Side-chain replacements in a minibinder against a ChsH2 zinc ribbon protein

The target was a ChsH2 rubredoxin-like zinc ribbon domain-containing protein from the Terrabacteria group, possibly a single domain of it: MTEKKTIAMTNDDGAPLFTWPSENPQLIGAKCKTCGEVVFPKRNQCPICYTETMEEILLSTKGKVYSSAVTFLAPWAGFNKGKVPYEVAHVELPEKVLIPTRTSPDLKTGDISPIPIGATVELVIIEWGDDEKGNTVMMHTFRPVVPRA

The starting design was a 75-residue minibinder: MSEKFKKRAEEIIEELEKKGVDPKTVRFARRLFRRFQRQYSNNEFMEEVFLPFLYELLRAESGNPGTKVKYNIPQ

The predicted pose of the binder on its target:
């Protein structure tokens, strides 16, 4: 981990998505103390029972691929116009929460098959880009624990 | 979840149905969409994973047979 001025990517409300800086970053979710629902990102109101008994939890760093796709669609929200194609995945953590993510490392050109369902993946924090203040914004990804051929 | 995101997601899922995409694929897309509506709110980054995923389902079912199936979904 570098000692640059780096910040975690945030939710639309400004809350960081993961612990940062950290030698062992973890995604920051919440668990409803009333019904047990786990969500990511953290939020104050449970989406299932509507109570406000959410407790912040740090999520597991390994999970399994629930679904995946390789996409040639340029990012539509105005993020860095990065390379296409790229891979997106939904990763299910042991806490029974789905994490939308891009995978790492970056795909190579050519005919790339999406990461298979059930593959074990692990959290990797990478540099995304710079904010308007010159800070390096960090982003969560997941990479397969067994490298792809 | 933003209203723009909800409208776009539903449009893509409806187009999957209109094009006669495998019913298992459509059911998966709807199930995943409901799960995100339940669990996520006001997170533009999460929407940028889910919408490209849905778009790839639609694009693959609309493209040349057998050349560019680039997604995995559960049974």

The site was a set of target strands, including Tyr66 to Thr71, Val88, His90 and Leu98 to Thr101, bordered by loops carrying Phe40, Pro75 to Ala77 and Pro114 to Ile117. The binder met it with its second and third helices, the loop between them and a C-terminal tail. All structures and binding changes here were computed by a model, and none was measured. Each variant was built on, and compared with, the best design so far, called the current lead.

From what the model says, F28Q with F53E likely diminished binding greatly. Both phenylalanines had lain against the target's strands, Phe28 from the second helix on Tyr66 and Ser67, and Phe53 from the third on Ser67 to Ala69 and His90. The variant could not be placed reliably on the target. Trading two aromatic rings for polar groups, one charged, probably undermined that packing, though the blame could not be divided.

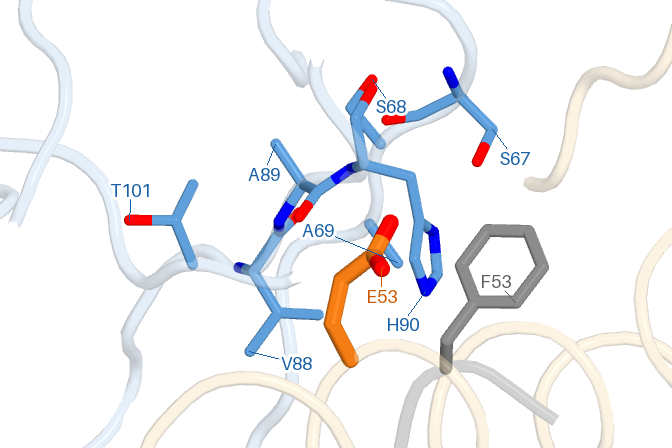
F53E near target Ser67, Ala69 and His90, with the variant laid onto the earlier pose, the old side chain gray, the new one orange and target residues blue. Here and below, any dashes link polar atoms that lie close in one sampled model; the discussion ignores those that don't recur across predictions.

In our computational screen, R38E was predicted to leave binding essentially unchanged. Arg38, in the second helix, had formed a salt bridge with target Glu37 and rested against Pro47 and Ile48. Glutamate gave these up and showed a backbone hydrogen bond to target Arg43. Tolerance of a charge reversal suggested that the salt bridge contributed little. The starting design remained the lead.

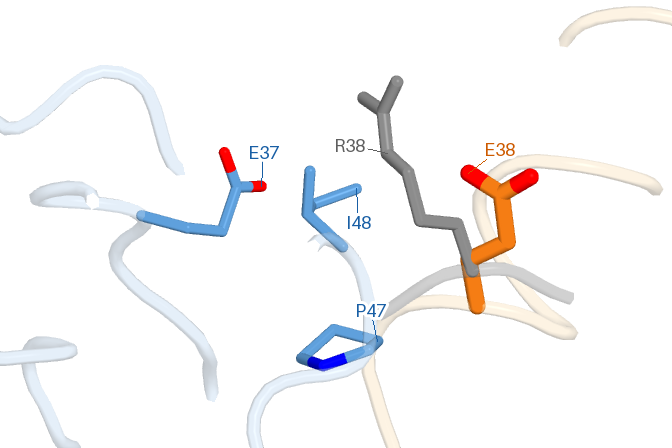
R38E beside target Glu37, Pro47 and Ile48.

E48R and F53I, together in the third helix, were predicted to disfavor binding strongly. Glu48 had hydrogen-bonded to the backbone of target Ala77, while Phe53 had covered the strand surface around Ala69 and His90. Again no dependable pose emerged. Isoleucine is hydrophobic but cannot spread like a ring, and arginine cannot accept hydrogen bonds as a carboxylate does, so either could have been responsible.

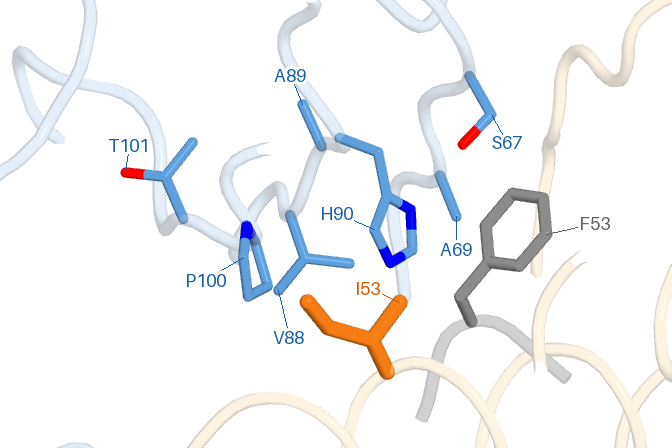
F53I among target Ser67, Ala69, Val88 and His90.

According to the model, F28D with L32A likely diminished binding by a large margin. These residues sat one turn apart in the second helix, with Phe28 against target Tyr66 and Ser67, and Leu32 against target His90. The model could not settle on a bound arrangement. Adding a charge and shortening its neighbor plausibly dismantled a shared hydrophobic patch.

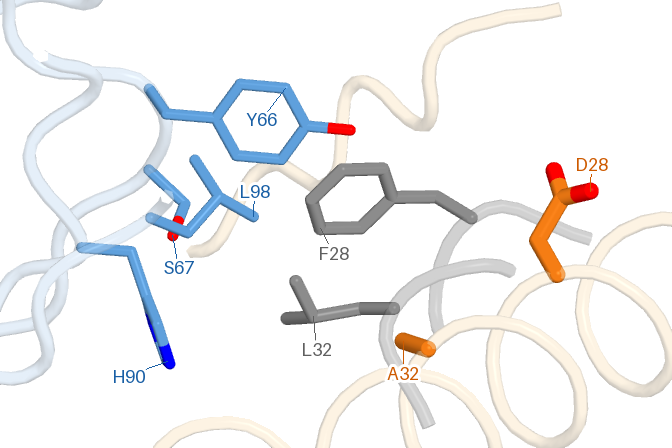
L32A and F28D facing target Tyr66, Ser67 and His90.

In the screen, E56Q with Y71L was predicted to weaken binding. Glu56, in the third helix, had hydrogen-bonded to target Thr71 and the backbone of Phe72. Glutamine stayed against target Ala69 and Thr71 but made neither bond. In the tail, Leu71 touched target Ala69 as the tyrosine had. The contacts therefore pointed toward the lost carboxylate, although the pair was not separated.

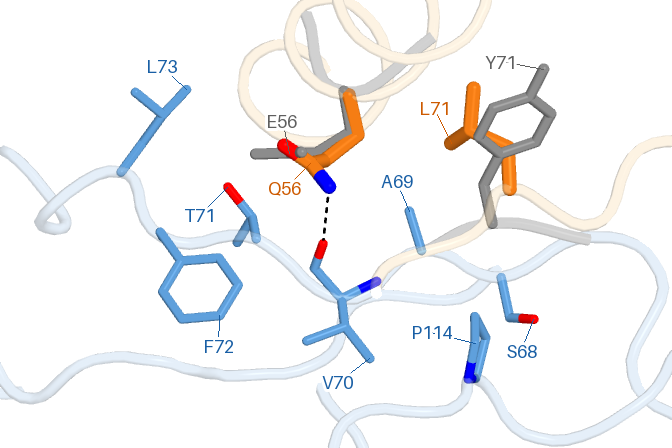
E56Q and Y71L along target Ala69, Val70, Thr71 and Phe72.

Within the third helix, L51G with E56D was predicted to disfavor binding. Asp56 hydrogen-bonded to target Thr71 and Tyr86 but no longer engaged Ala69, Val70 or the Phe72 backbone. Neither leucine nor glycine at binder position 51 made a lasting contact. The shorter acid may have lacked reach, and glycine may have loosened the helix.

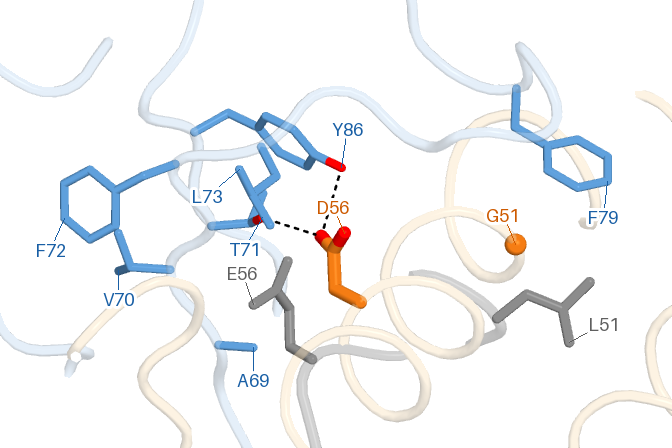
E56D and L51G near target Thr71, Phe72 and Tyr86.

From what the model says, E44Q with I73A likely had no real effect on binding. Position 44, early in the third helix, only grazed target Ala77 with either side chain. In the tail, alanine lost the faint contact of Ile73 with target Ile117. The tail also shifted, so that Lys68 replaced Lys70 in backbone pairing with target Val70, suggesting that it had comparable alternative arrangements. The lead stayed as it was.

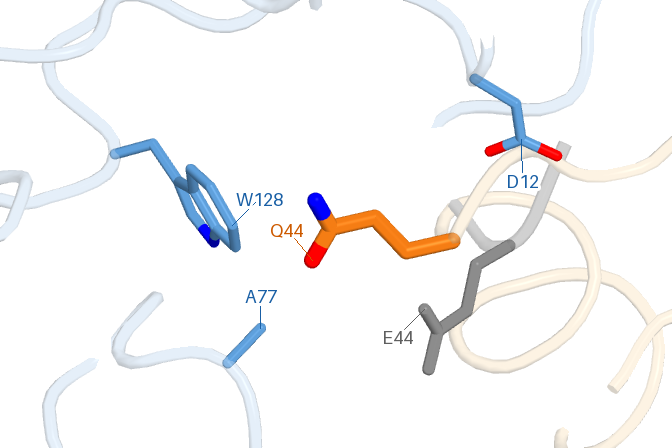
E44Q near target Asp12, Ala77 and Trp128.

In our computational screen, Y40Q was predicted to leave binding about the same. Tyr40, in the binder's connecting loop, had packed against target Phe40, Pro41 and Pro100 and hydrogen-bonded to the Leu98 backbone. Glutamine merely brushed target Arg43. The tyrosine was apparently dispensable despite those contacts, or a new bond from binder Glu48 to the target Trp76 backbone compensated. It was nevertheless retained.

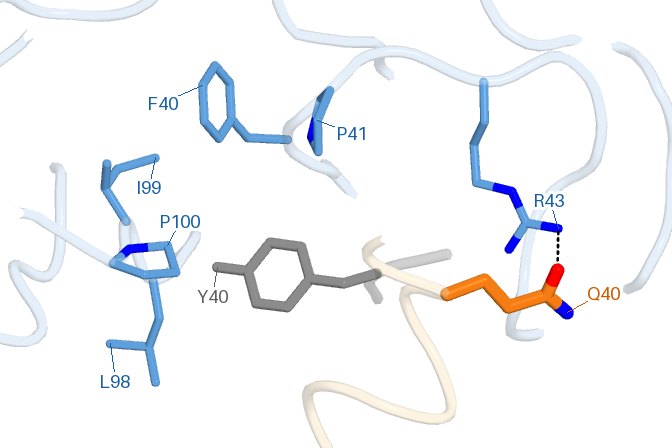
Y40Q beside target Phe40, Pro41, Arg43, Leu98 and Pro100.

P52A, within the binding face of the third helix, was predicted to favor binding strongly. Alanine rested on target Thr71 just as proline had, and the differences lay elsewhere. Binder Asn42 and Asn43 gained hydrogen bonds to the backbone of target Asp12 and Thr10, and Glu48 reached target Pro75, while Tyr40 left target Phe40 and Pro100. Proline lacks the amide hydrogen that a helix uses, so alanine probably let the helix seat better while adding no bulk. This variant became the current lead.

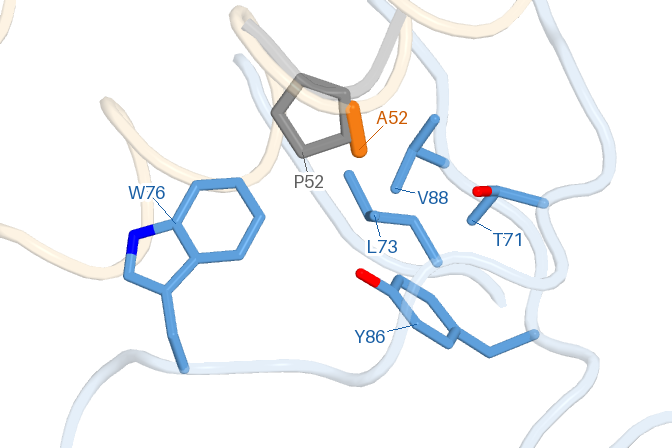
P52A facing target Thr71, Tyr86 and Val88.

The model indicated that M46L likely had little effect on binding. Met46, in the third helix, had packed against target Leu17, Phe40, Pro41, Pro100 and His140. Leucine lost Leu17 and His140 but kept the rest, which seemed to be enough for this hydrophobic position. Methionine stayed in the lead.

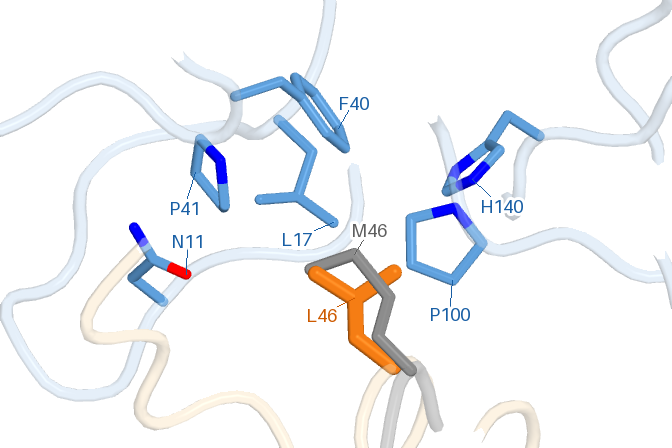
M46L among target Leu17, Phe40, Pro41, Pro100 and His140.

In the screen, E48P with K68I was predicted to weaken binding greatly. Glu48 had lain along target Pro75 to Ala77, hydrogen-bonding to the backbone of Trp76 and Ala77. Proline kept only a contact with Trp76. In the tail, Ile68 met target Ile112 as lysine had. Position 48 was the likelier cause, since proline both removed the hydrogen-bonding side chain and could strain the helix.

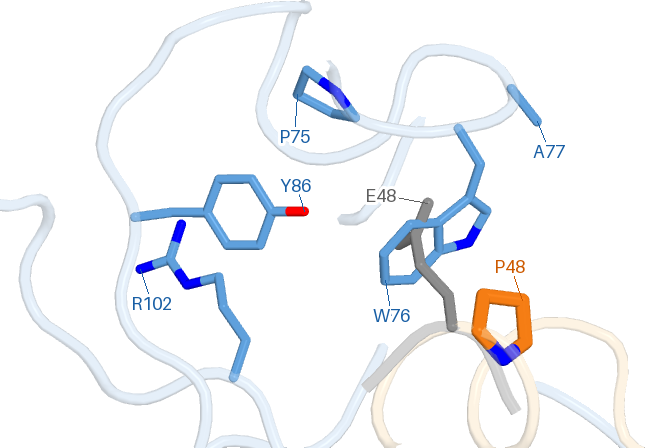
E48P against target Pro75, Trp76 and Ala77.

N43D with A52L, both within the binding region, was predicted to disfavor binding strongly. In the connecting loop, Asp43 lost the bond Asn43 had made to the target Thr10 backbone and hovered near the acidic Asp12. Leu52 left target Thr71 for Leu73, Phe79 and Tyr86. Leucine suits helices, so any harm it did more likely came from its bulk, but the new charge at position 43 was also a candidate.

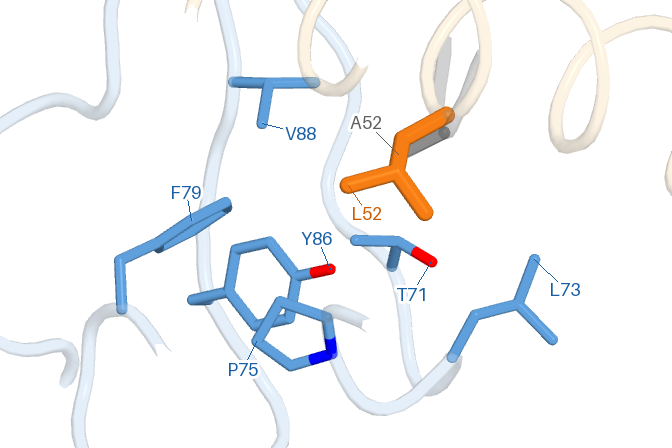
A52L among target Thr71, Leu73, Phe79 and Tyr86.

From what the model says, R38H with K70E likely made little difference to binding. His38 kept the arginine's backbone bond to target Arg43 and its contact with Ile48, and also touched Pro47. In the tail, position 70 switched its backbone pairing from target Val70 to Ser68 and lay against Pro114 and Ile117. Main-chain pairing needs no particular side chain, which may explain why reversed charge was tolerated. Neither replacement was kept.

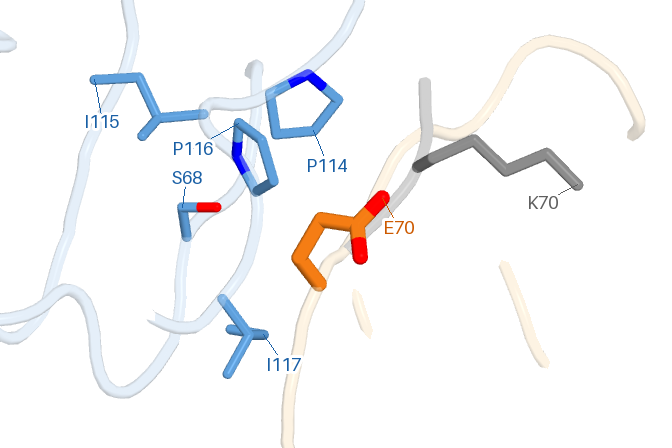
K70E near target Ser68, Pro114 and Ile117, with the old binder laid onto the new pose.

In our computational screen, Y40I with P74Q was predicted to strengthen binding. Tyr40 by now only skimmed target Arg43, whereas isoleucine packed against target Phe40 and Pro100. Neighboring Gln39 gained hydrogen bonds to target Glu37 and the backbone of Phe40 and Lys96. In the tail, Gln74 gave up the proline's contacts with target Tyr66 and Ile117, and Lys70 moved to pair with target Ser68. A better-seated connecting loop was a plausible explanation, though neither replacement was tested alone. Both entered the current lead.

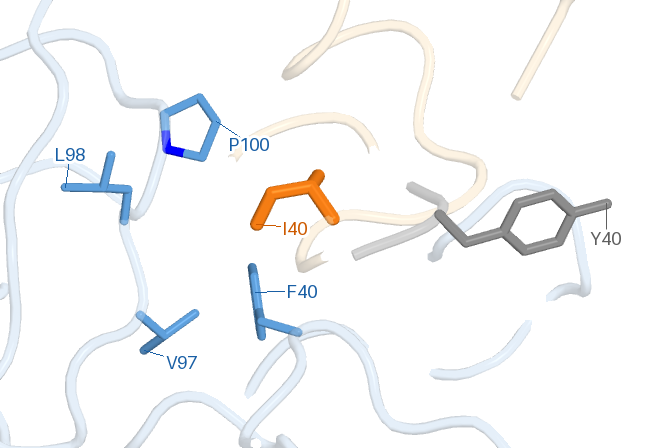
Y40I beside target Phe40, Leu98 and Pro100, with the old binder laid onto the new pose.

At the interface, I40Q with K70Y was predicted to have a roughly neutral influence on binding. Gln40 left target Phe40 and Pro100 to hydrogen-bond with Arg43, and binder Gln39 lost its recently gained bonds. Tyr70 kept the backbone pairing with target Ser68 and spread across Pro114 to Ile117. Either the tail's gain offset the loop's loss, or Ile40 mattered less than its contacts implied. The lead was unchanged.

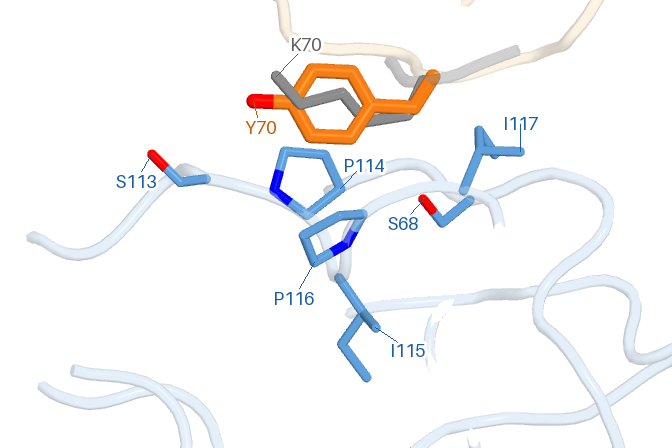
K70Y alongside target Ser68 and Pro114 to Ile117.

By the model's account, E44P likely had no appreciable effect on binding. Glu44 had rested on target Ala77, which proline scarcely reached, and binder Asn43 lost its bond to target Thr10. Proline is generally easier to accommodate at the start of a helix than further along, which may explain the tolerance. Glutamate was retained.

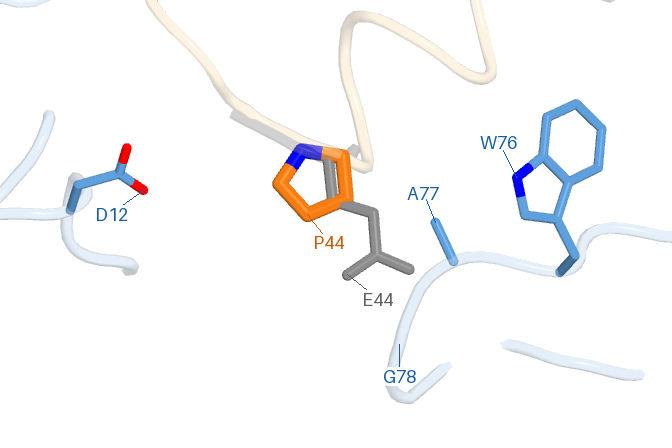
E44P near target Asp12, Trp76 and Ala77.

In the screen, E44D with F50L was predicted to weaken binding. Asp44 largely withdrew from target Ala77, much as the tolerated proline had. Further along the third helix, Leu50 packed against target His90, which Phe50 had only grazed, but binder Phe53 lost His90 and Ile40 lost target Phe40. Phe50 may have supported its neighbors' packing, although the contacts did not establish the cause.

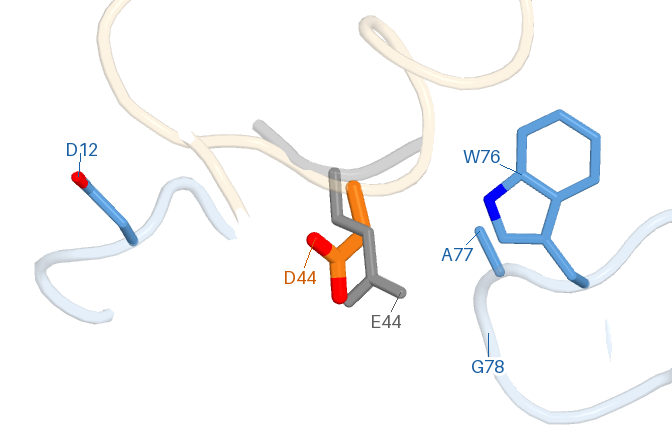
E44D near target Asp12, Trp76 and Ala77.

N42P with N72P, in the connecting loop and tail respectively, was predicted to favor binding. Pro42 touched target Asp12 more lightly than asparagine had. Asn72 no longer had a stable partner, whereas Pro72 packed against target Tyr66, and binder Phe50 settled onto target His90. Both the new packing and the stiffening of flexible segments could have helped. The pair was carried into the current lead.

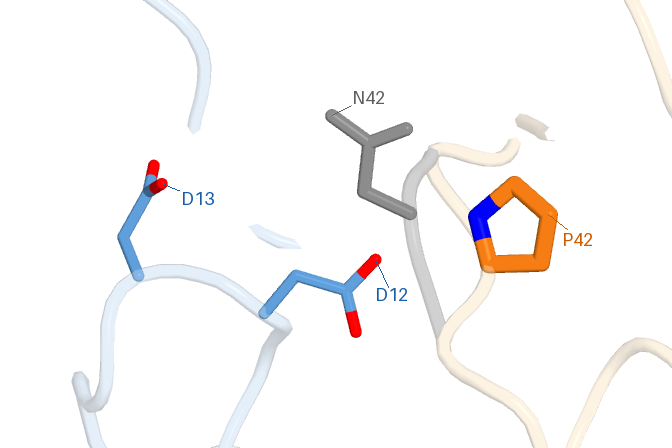
N42P beside target Asp12 and Asp13.

From what the model says, K68E likely left binding about the same. In the tail, Lys68 had paired through its backbone with target Val70 and packed against Val70 and Ile112. Glutamate instead lay against target Pro114. This again suggested an adaptable tail, and lysine stayed.

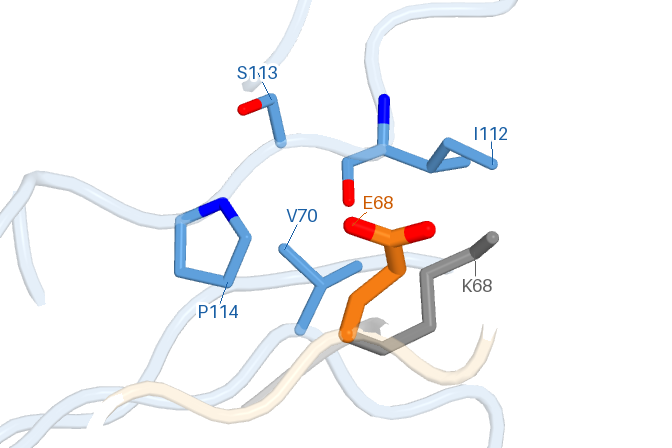
K68E near target Val70, Ile112 and Pro114.

The best design overall carried Y40I, N42P, P52A, N72P and P74Q. It had a confidently modelled interface and was predicted to bind far better than the starting design: MSEKFKKRAEEIIEELEKKGVDPKTVRFARRLFRRFQRQISPNEFMEEVFLAFLYELLRAESGNPGTKVKYPIQQ

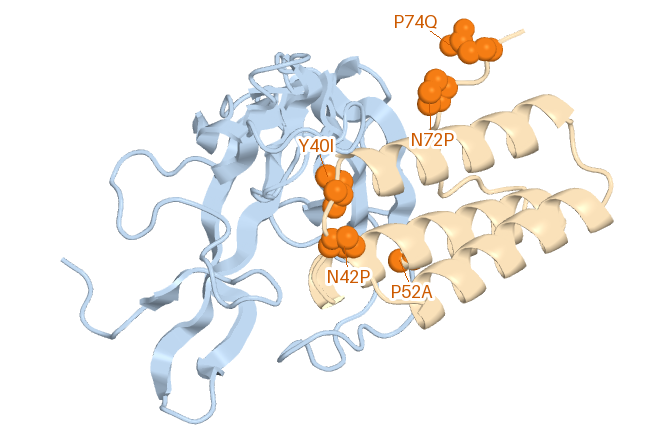
The whole final complex, with the target pale blue, the binder pale orange and the side chains that differ from the start as orange spheres.

The predictions favored a binder that covered the target's strands with hydrophobic side chains. Binder Phe28, Leu32, Phe50 and Phe53 covered target Tyr66 to Ala69 and His90, and every variant altering one of them fared worse, though always alongside another replacement. Phe36, Met46 and Val49 gathered around target Pro100, with Phe45 nearby on Met139 and His140. Of these, only Met46 was varied, and it accepted leucine.

The clearest preference was for a small, helix-friendly alanine at binder position 52, facing target Thr71 and Val88. The predictions also supported keeping glutamate at 48, for the target Trp76 and Ala77 backbone, and at 56, for target Thr71. Ile40, Gln74 and the prolines at 42 and 72 were favored only as pairs of replacements, while positions 38, 44, 68 and 70 tolerated changes of charge.

The patterns to avoid, by these predictions, were proline inside the third helix and, less certainly, polar or smaller residues in the aromatic patch, bulk at position 52 and an acid at position 43.